# Minibinder design against a Desulfoluna TetR-family transcriptional regulator

Target sequence: MRPKDETKREAILNAAMVLINNLGLAHTSMSKIAREAGVSPATIYIYFENKDHLLLTLYIEVKREMSRAILDSLDDELDIRDAFRLMWENLYAYYLAYPDHFVFAEQFCNAPIADAVEEEEAKGFFAPFTHLIERGQKEGVLKQVPMELLVAFAFHPLTQLAKQHVKDGIAMDDDGLEAAFSCAWDAVAAPEA

Starting binder: MRREFRRAIRRLTALLPEVRKNPSDYVSVKAIIFLLRDIIEAEDGEEAAEYARIATTYAEKLLGKDIPPELREALQAVLRLLNRFEERARRRR

In silico complex, binder last:
């Protein structure tokens, strides 16, 4: 059960998301966030020590939401390709639902504050994803390269694909999705002997 | 309205195995499900209204396609529910 004061905390985080998407990180201040959230300047500092603390909190929440979406309906009995496709499709669906999340994440990751992120907390949300990739490498289905490269070539391009279609309120069509997944899979699948 | 949203999510979720045969339909329905879950969890009425508007957009686009009757009926029910929710949100402003 969420505490009553979580409502103001969430309103502040949502206001920050709106302002960052509209103005960018550099032009978003604690006072602007408080005004957008409908709270006093004193109230925002009850919940967040400073802008950096607020931004780090928001980033961790976005990663938590992203992990829940990616892992939704994942079944340990799926073969590697089917599990990979499910996660890939779920991530695309996440971007269709929450385009402002990837806009924020890109700005956050390009800012100096990103160096302060404790990646271990966010990595915990993705443990089932990590375990599946490791299983795929152990079984010889996925390429024997660092996991960071598999993610970079298979999943990172989804942000750009989503941007192309989200503005129109339309998902990529079946042929486009099949082609896009074929490219992503070919990038990570172990070569045939 | 929380019970009605939960029922809508269960109905769409039950259809996912057949919907997934068309990947573009799958990702749109999945996006709708994500948004409906967040409407239930949202404590800010403006936030929930935004989720409802986005979900409405995807549902309307799907209904404009040739989709299975069971999915069409489920999405029509979702639209009626979202319209009622958005009307209540407007009256509170």
């Amino acid at each position: 059960m969420r505490p009553k004061d979580e409502t103001k905390r969430e309103a502040i985080l949502n206001a920050a998301m709106v302002l960052i998407n509209n103005l960018g990180l550099a032009h978003t201040s604690m006072s602007k966030i408080a005004r957008e959230a409908g709270v006093s300047p004193a109230t925002i500092y009850i919940y967040f020590e400073n802008k950096d603390h607020l931004l780090l909190t928001l980033y961790i929440e976005v990663k938590r939401e992203m992990s829940r979406a990616i892992l939704d309906s994942l079944d340990d009995e799926l073969d590697i390709r089917d599990a990979f496709r499910l996660m890939w499709e779920n991530l695309y669906a996440y971007y269709l639902a929450y385009p402002d999340h990837f806009v924020f994440a890109e700005q956050f990751c390009n800012a100096p504050i990103a160096d302060a992120v404790e990646e271990e907390e966010a990595k915990g949300f993705f443990a089932p994803f990590t375990h599946l990739i490791e299983r795929g490498q152990k079984e010889g289905v996925l390429k024997q390269v660092p996991m960071e490269l598999l993610v970079a070539f298979a999943f990172h391009p989804l942000t750009q694909l989503a941007k192309q279609h989200v503005k129109d309120g339309i998902a990529m069509d079946d042929d486009g999705l099949e082609a896009a997944f074929s490219c992503a899979w070919d990038a990570v699948a172990a070569p045939e002997a | 309205m929380r019970r009605e949203f939960r029922r809508a999510i269960r109905r769409l979720t039950a259809l996912l195995p057949e919907v997934r045969k068309n990947p573009s339909d799958y990702v749109s329905v999945k996006a709708i499900i994500f948004l409906l879950r967040d409407i239930i969890e949202a404590e800010d009425g403006e936030e929930a209204a935004e989720y409802a508007r986005i979900a409405t957009t995807y549902a309307e686009k799907l209904l404009g396609k040739d989709i299975p009757p069971e999915l069409r009926e489920a999405l029509q029910a979702v639209l009626r529910l979202l319209n009622r929710f958005e009307e209540r949100a407007r009256r509170r402003r």

All structures and binding outcomes here are computer predictions, not measurements.

## The ends and middle of binder helix 2

The first variant is E43->L/E47->D. Binder loop residue E43 hydrogen-bonds to target T7 near the like-charged E10, and E47, on helix 3, hydrogen-bonds to target N14. Predicted affinity is essentially unchanged, so the starting design remains the baseline. D47 keeps the N14 bond while L43 makes no lasting contact, suggesting that the T7 bond is dispensable.

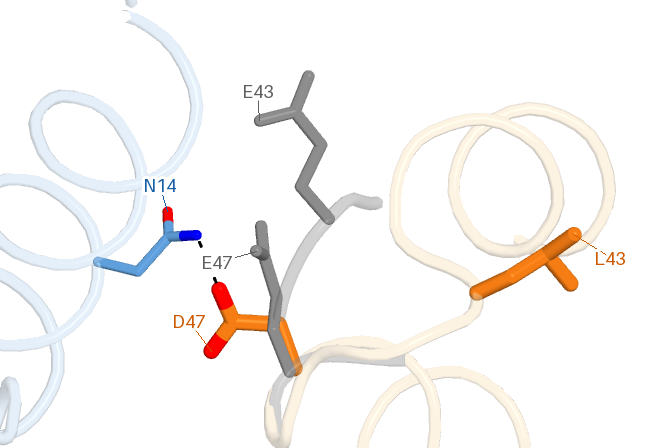
E43->L/E47->D near target N14, with the old binder overlaid on the new pose: old side chains gray, new ones orange, target residues blue. Throughout, dashed lines are the polar contacts of just the one model drawn; only those that persist from model to model count as bonds in the text.

In R20->M/P23->A, the outgoing helix 1 arginine lies against target L86 and forms a salt bridge with E89, while the proline, on helix 2, rests on target D174 and L177. Computed binding goes down. M20 only grazes L86, A23 retains just L177, and binder S24 loses its backbone bond to D174. Either replacement could be responsible.

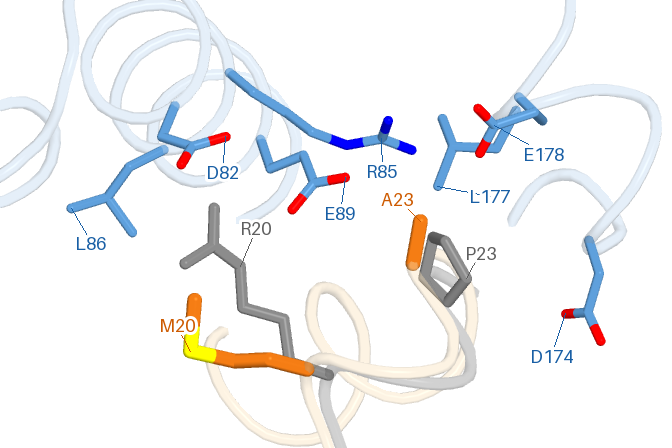
R20->M/P23->A with target L86, E89, D174 and L177.

R20->H/D38->E replaces the same arginine along with a helix 2 aspartate that hydrogen-bonds to target Y98 close to the acidic E65. The variant is predicted to destabilize the complex severely. No reliable pose emerges, leaving no contacts to explain why.

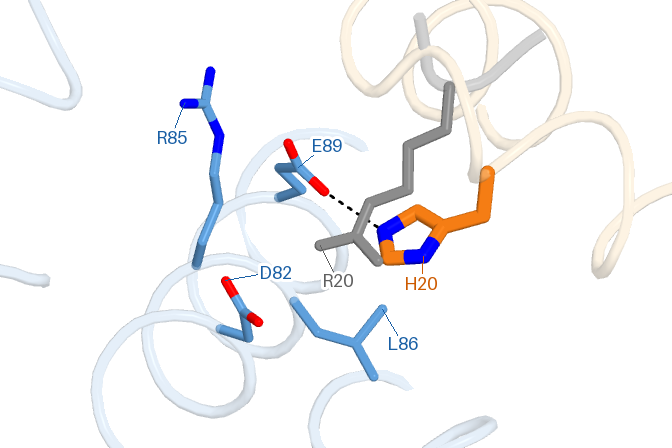
R20->H with target D82, R85, L86 and E89.

Next comes K30->I/K61->D. Binder K30, on helix 2, pairs with target D72, hydrogen-bonds to S73 and touches A93; K61, on helix 3, skims target D168, G169 and I170. Predicted affinity is much lower. I30 keeps only A93, and D61 has no stable partner. The lost polar contacts may matter, but so may a new acid near D168.

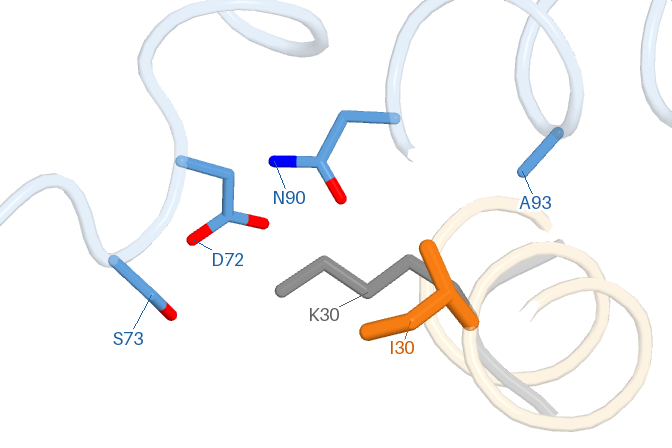
K30->I with target D72, S73, N90 and A93.

P23->A/K30->R again alters the binder proline on target D174 and L177 and the lysine paired with D72. The result is expected to be a weaker binder. R30 reproduces the lysine's contacts while A23 again leaves D174, making loss of the proline the likelier cause.

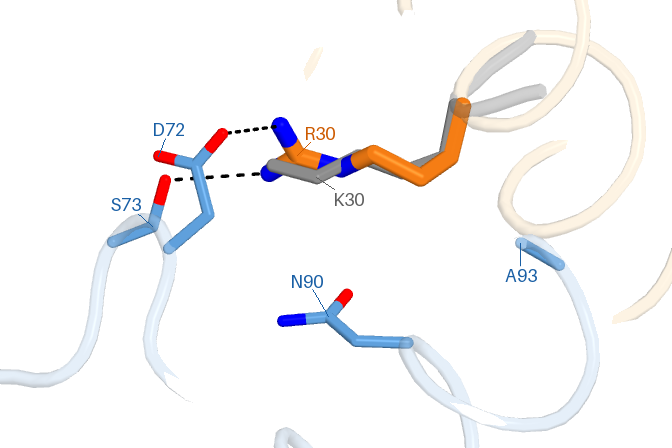
K30->R with target D72, S73, N90 and A93.

## The binder loop and helix 3

E41->Q/E43->D changes a binder helix 2 glutamate with no consistent partner and the loop glutamate bonded to target T7. The predicted effect is neutral. Both new residues brush target R2, and D43 barely reaches T7, again suggesting that the original bond contributes little.

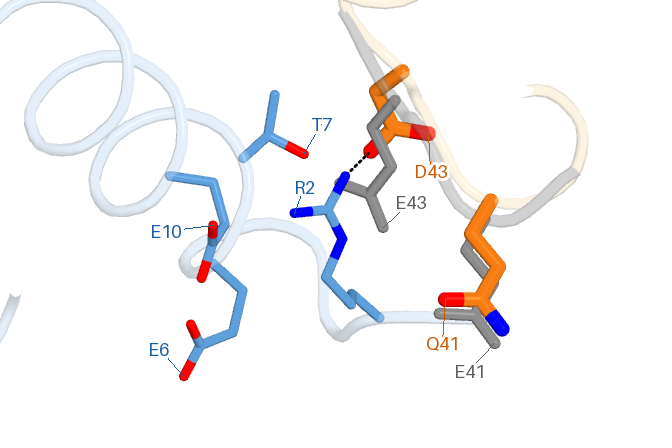
E41->Q/E43->D with target R2, E6, T7 and E10.

In D44->V/I54->R, the binder's loop aspartate has no regular contact, and its helix 3 isoleucine only grazes target L96 and A97. Computed binding goes up, and this becomes the baseline. R54 bonds to the backbone of target A97 and forms a salt bridge with D100, while V44 remains unengaged. Arginine's reach and charge probably help, though removing an acid may also suit this acidic target.

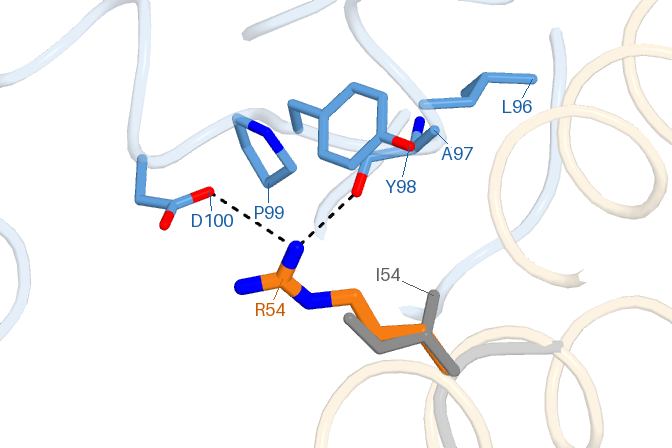
I54->R with target L96, A97, Y98 and D100.

## The central face of helix 2

R20->H/F34->I replaces the binder arginine paired with target E89 and the helix 2 phenylalanine lying across target A69, A93, Y94, A97 and Y98. The predicted effect is negative. H20 hydrogen-bonds to E89 but loses the salt bridge and L86, while I34 misses A69 and Y94. Isoleucine may be too small to cover this hydrophobic patch.

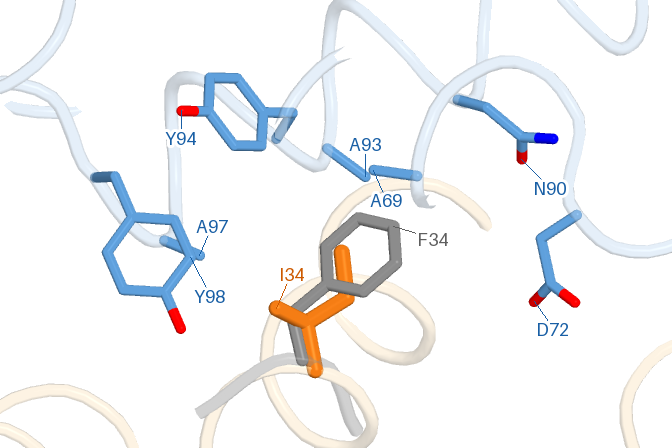
F34->I with target A69, A93, Y94, A97 and Y98.

K30->Y/D38->M changes the binder's partners for target D72 and Y98. Computed binding drops sharply. Y30 trades the salt bridge for a hydrogen bond, M38 touches Y98 without bonding to it, and binder L35 loses Y98. The larger side chains may disturb how the helix sits.

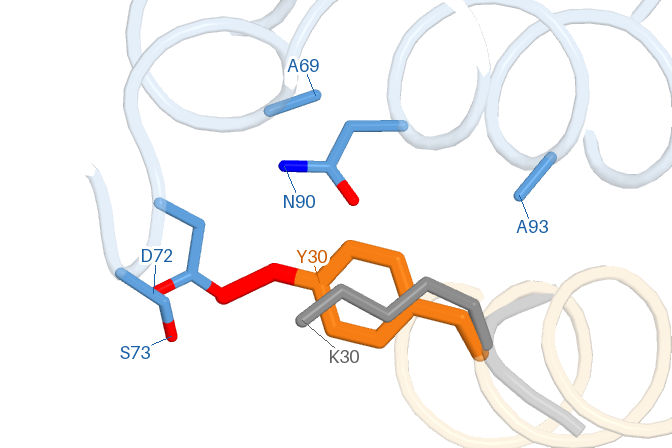
K30->Y with target D72, S73, N90 and A93.

In N22->S/A31->N, the binder's loop asparagine just reaches target D174, and its helix 2 alanine sits against target L96 and A97. This is expected to be a far weaker binder. S22 bonds to D174 and N31 to the A97 backbone, but binder V27 loses target E89 and L96. Asparagine plausibly crowds a tight, nonpolar spot, outweighing the added bonds.

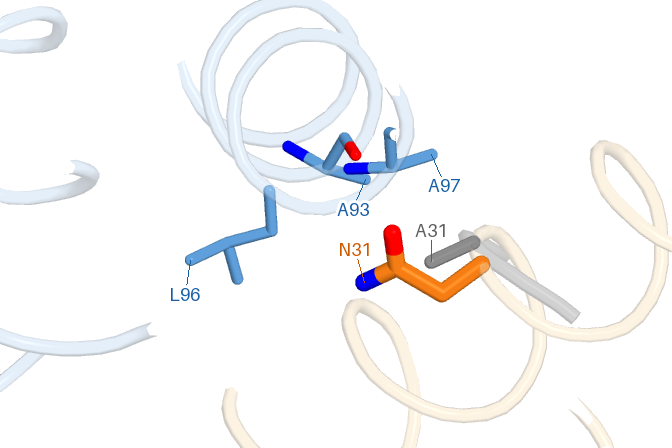
A31->N with target A93, L96 and A97.

S28->G/K30->T replaces a binder helix 2 serine that skims target L96 and the lysine paired with D72. Predicted affinity holds about level, and the baseline stays. G28 has no steady contact and T30 touches only target A93. The D72 salt bridge therefore seems optional here, and its loss alone is unlikely to explain the earlier declines.

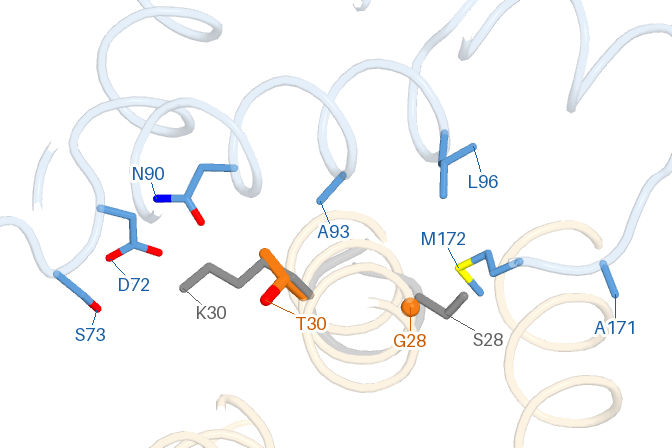
S28->G/K30->T with target D72, S73, A93 and L96.

## Helix 3 and the flanks of the interface

D38->S/Y58->H changes the binder aspartate bonded to target Y98 beside E65, and a helix 3 tyrosine that lies on target L96 and bonds to its backbone. The pair is predicted to stabilize the complex and joins the baseline. Both new residues preserve those hydrogen bonds. Serine likely relieves repulsion from E65 without the bulk of glutamate or methionine, although H58 may share the credit.

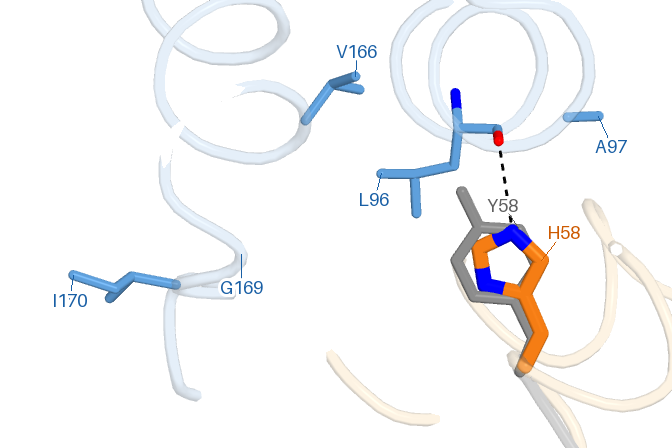
Y58->H with target L96, A97, V166 and G169.

In E47->L/K61->M, the binder glutamate rests on target N14 and the lysine grazes target G169. Computed binding barely moves, and neither replacement is kept. L47 still meets N14 and M61 brushes target H165, so neither original charge appears necessary.

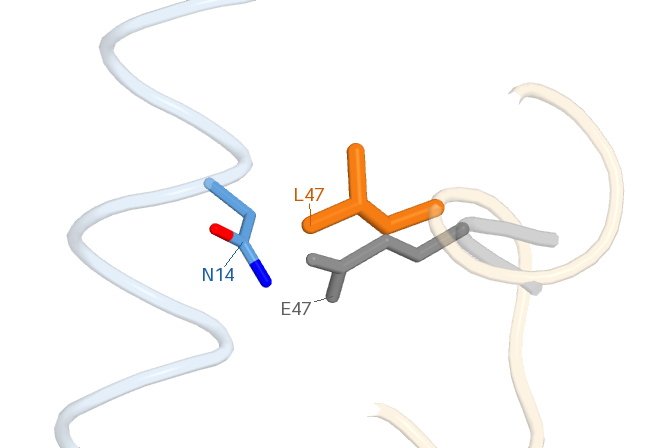
E47->L with target N14.

S24->H/R54->N replaces the binder helix 2 serine that touches target D173 and bonds to D174, plus the arginine paired with target D100. Predicted affinity is lower. H24 gains target H165 but gives up the side-chain bond to D174, while N54 keeps the A97 backbone bond and loses D100. Both acids may prefer their former partners.

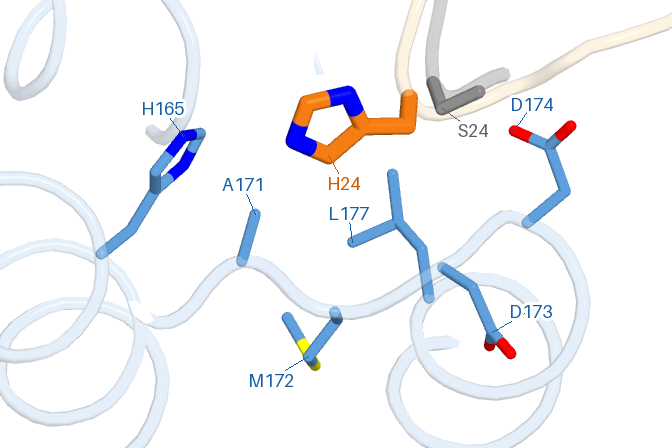
S24->H with target H165, D173 and D174.

K30->S/L35->D changes the binder lysine engaging target D72 and S73 and a helix 2 leucine resting on target A97. The predicted effect is strongly negative. The pose is too uncertain to read, but since threonine is tolerated at 30, placing a charge against nonpolar A97 is the stronger suspect.

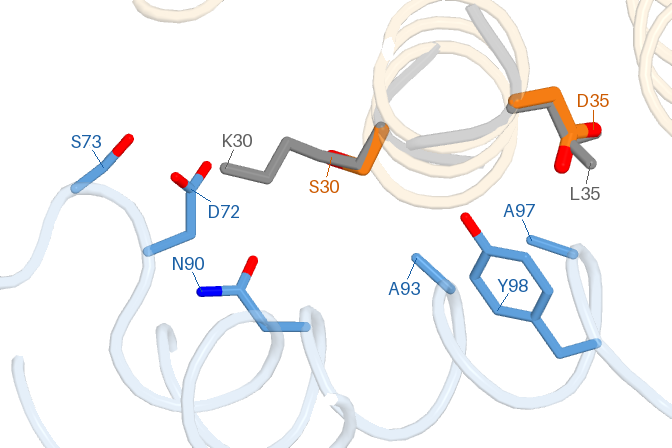
K30->S/L35->D laid onto the baseline's pose, with target D72, S73, A97 and Y98.

In E43->H/E47->I, binder E43 by now lacks a stable contact, and E47 lies against target N14. The variant is expected to be a stronger binder and becomes the baseline. H43 meets target E6, T7 and E10, I47 meets E10 and N14, and binder V44 settles onto T7 and A11. The backbones of H43 and V44 both bond to E10. Shedding acids probably lets the loop approach this acidic helix, though neither replacement is tested alone.

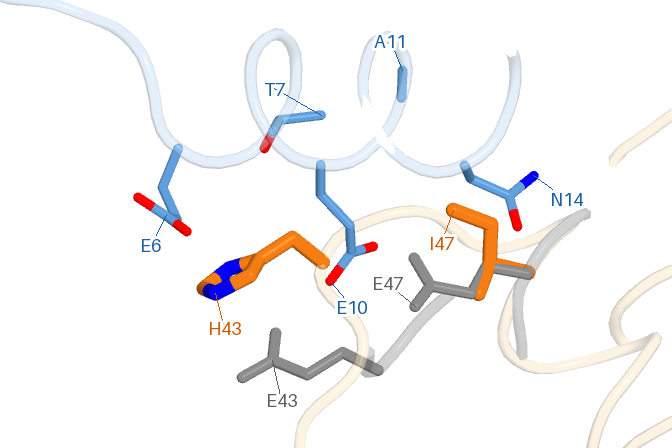
E43->H/E47->I with target E6, T7, E10, A11 and N14, the old binder overlaid on the new pose.

P23->Y/A42->L replaces the binder proline on target D174, L177 and E178 and a loop alanine that grazes target E10. Computed binding falls. Y23 bonds to target R85 and E89 and reaches W88, but binder S24 loses a bond to D174, R20 leaves L86, and L42 finds no partner. Proline's compact, rigid ring may seat the helix better than tyrosine or alanine.

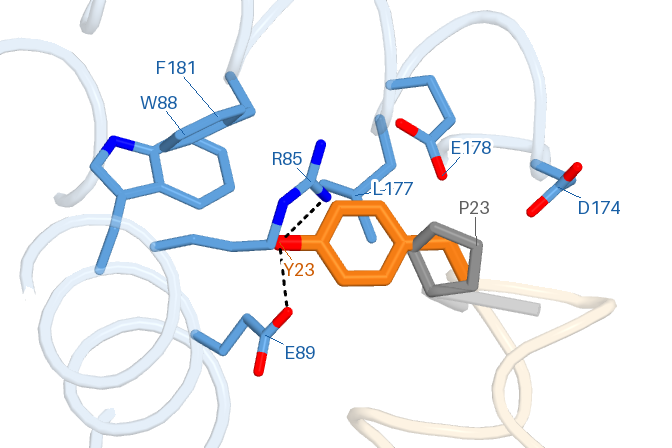
P23->Y with target R85, W88, E89, D174 and L177.

L35->F/Y51->E changes the binder leucine on target A97 and Y98 and a helix 3 tyrosine that also lies on Y98. The pair is predicted to destabilize the complex greatly. Both positions lose Y98, and binder R37 loses its salt bridge to target D72. Uncovering the Y98 ring is a likely cause.

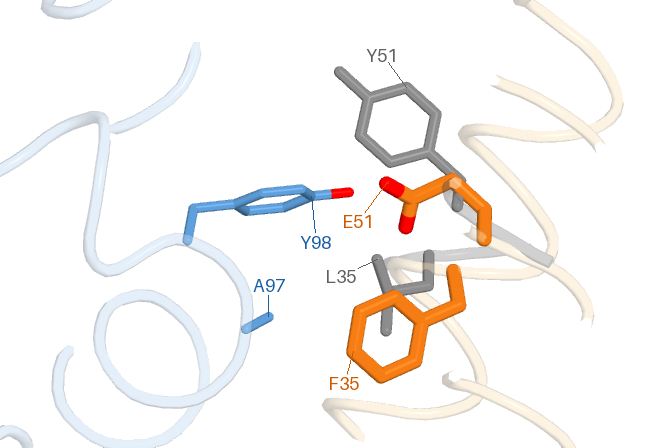
L35->F/Y51->E with target A97 and Y98.

## What the target favors

The best design carries D38->S/E43->H/D44->V/E47->I/I54->R/Y58->H. It has a confidently modelled interface and much higher predicted affinity than the starting binder.

Final binder: MRREFRRAIRRLTALLPEVRKNPSDYVSVKAIIFLLRSIIEAHVGEIAAEYARRATTHAEKLLGKDIPPELREALQAVLRLLNRFEERARRRR

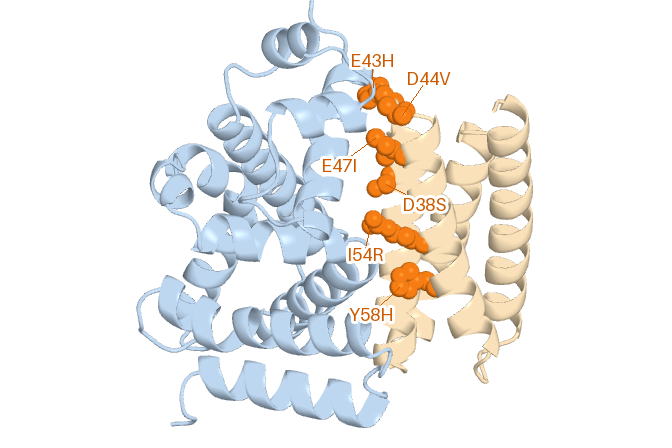
The final complex, with the target pale blue, the binder pale orange and side chains differing from the start as orange spheres.

Because every variant pairs replacements, preferences at single positions are inferences. The predictions favor a close hydrophobic fit over target A93 to Y98: binder V27, a small A31, aromatic F34 and Y51, and leucine at 35. Around that core, they favor R20 for target E89, R54 for D100, P23 and S24 at D174, a small neutral hydrogen-bonding residue at 38 for Y98, and histidine at 58 against L96. Facing target E6 to N14, they favor binder H43, V44 and I47 together over the original acids.

Binder position 30 accepts threonine as well as lysine, though not evidently any side chain. The predictions argue against bulk at binder 23, 31 or 38, and against acids at 35, 38 or 51. Added hydrogen bonds do not appear to compensate when neighboring contacts are disrupted.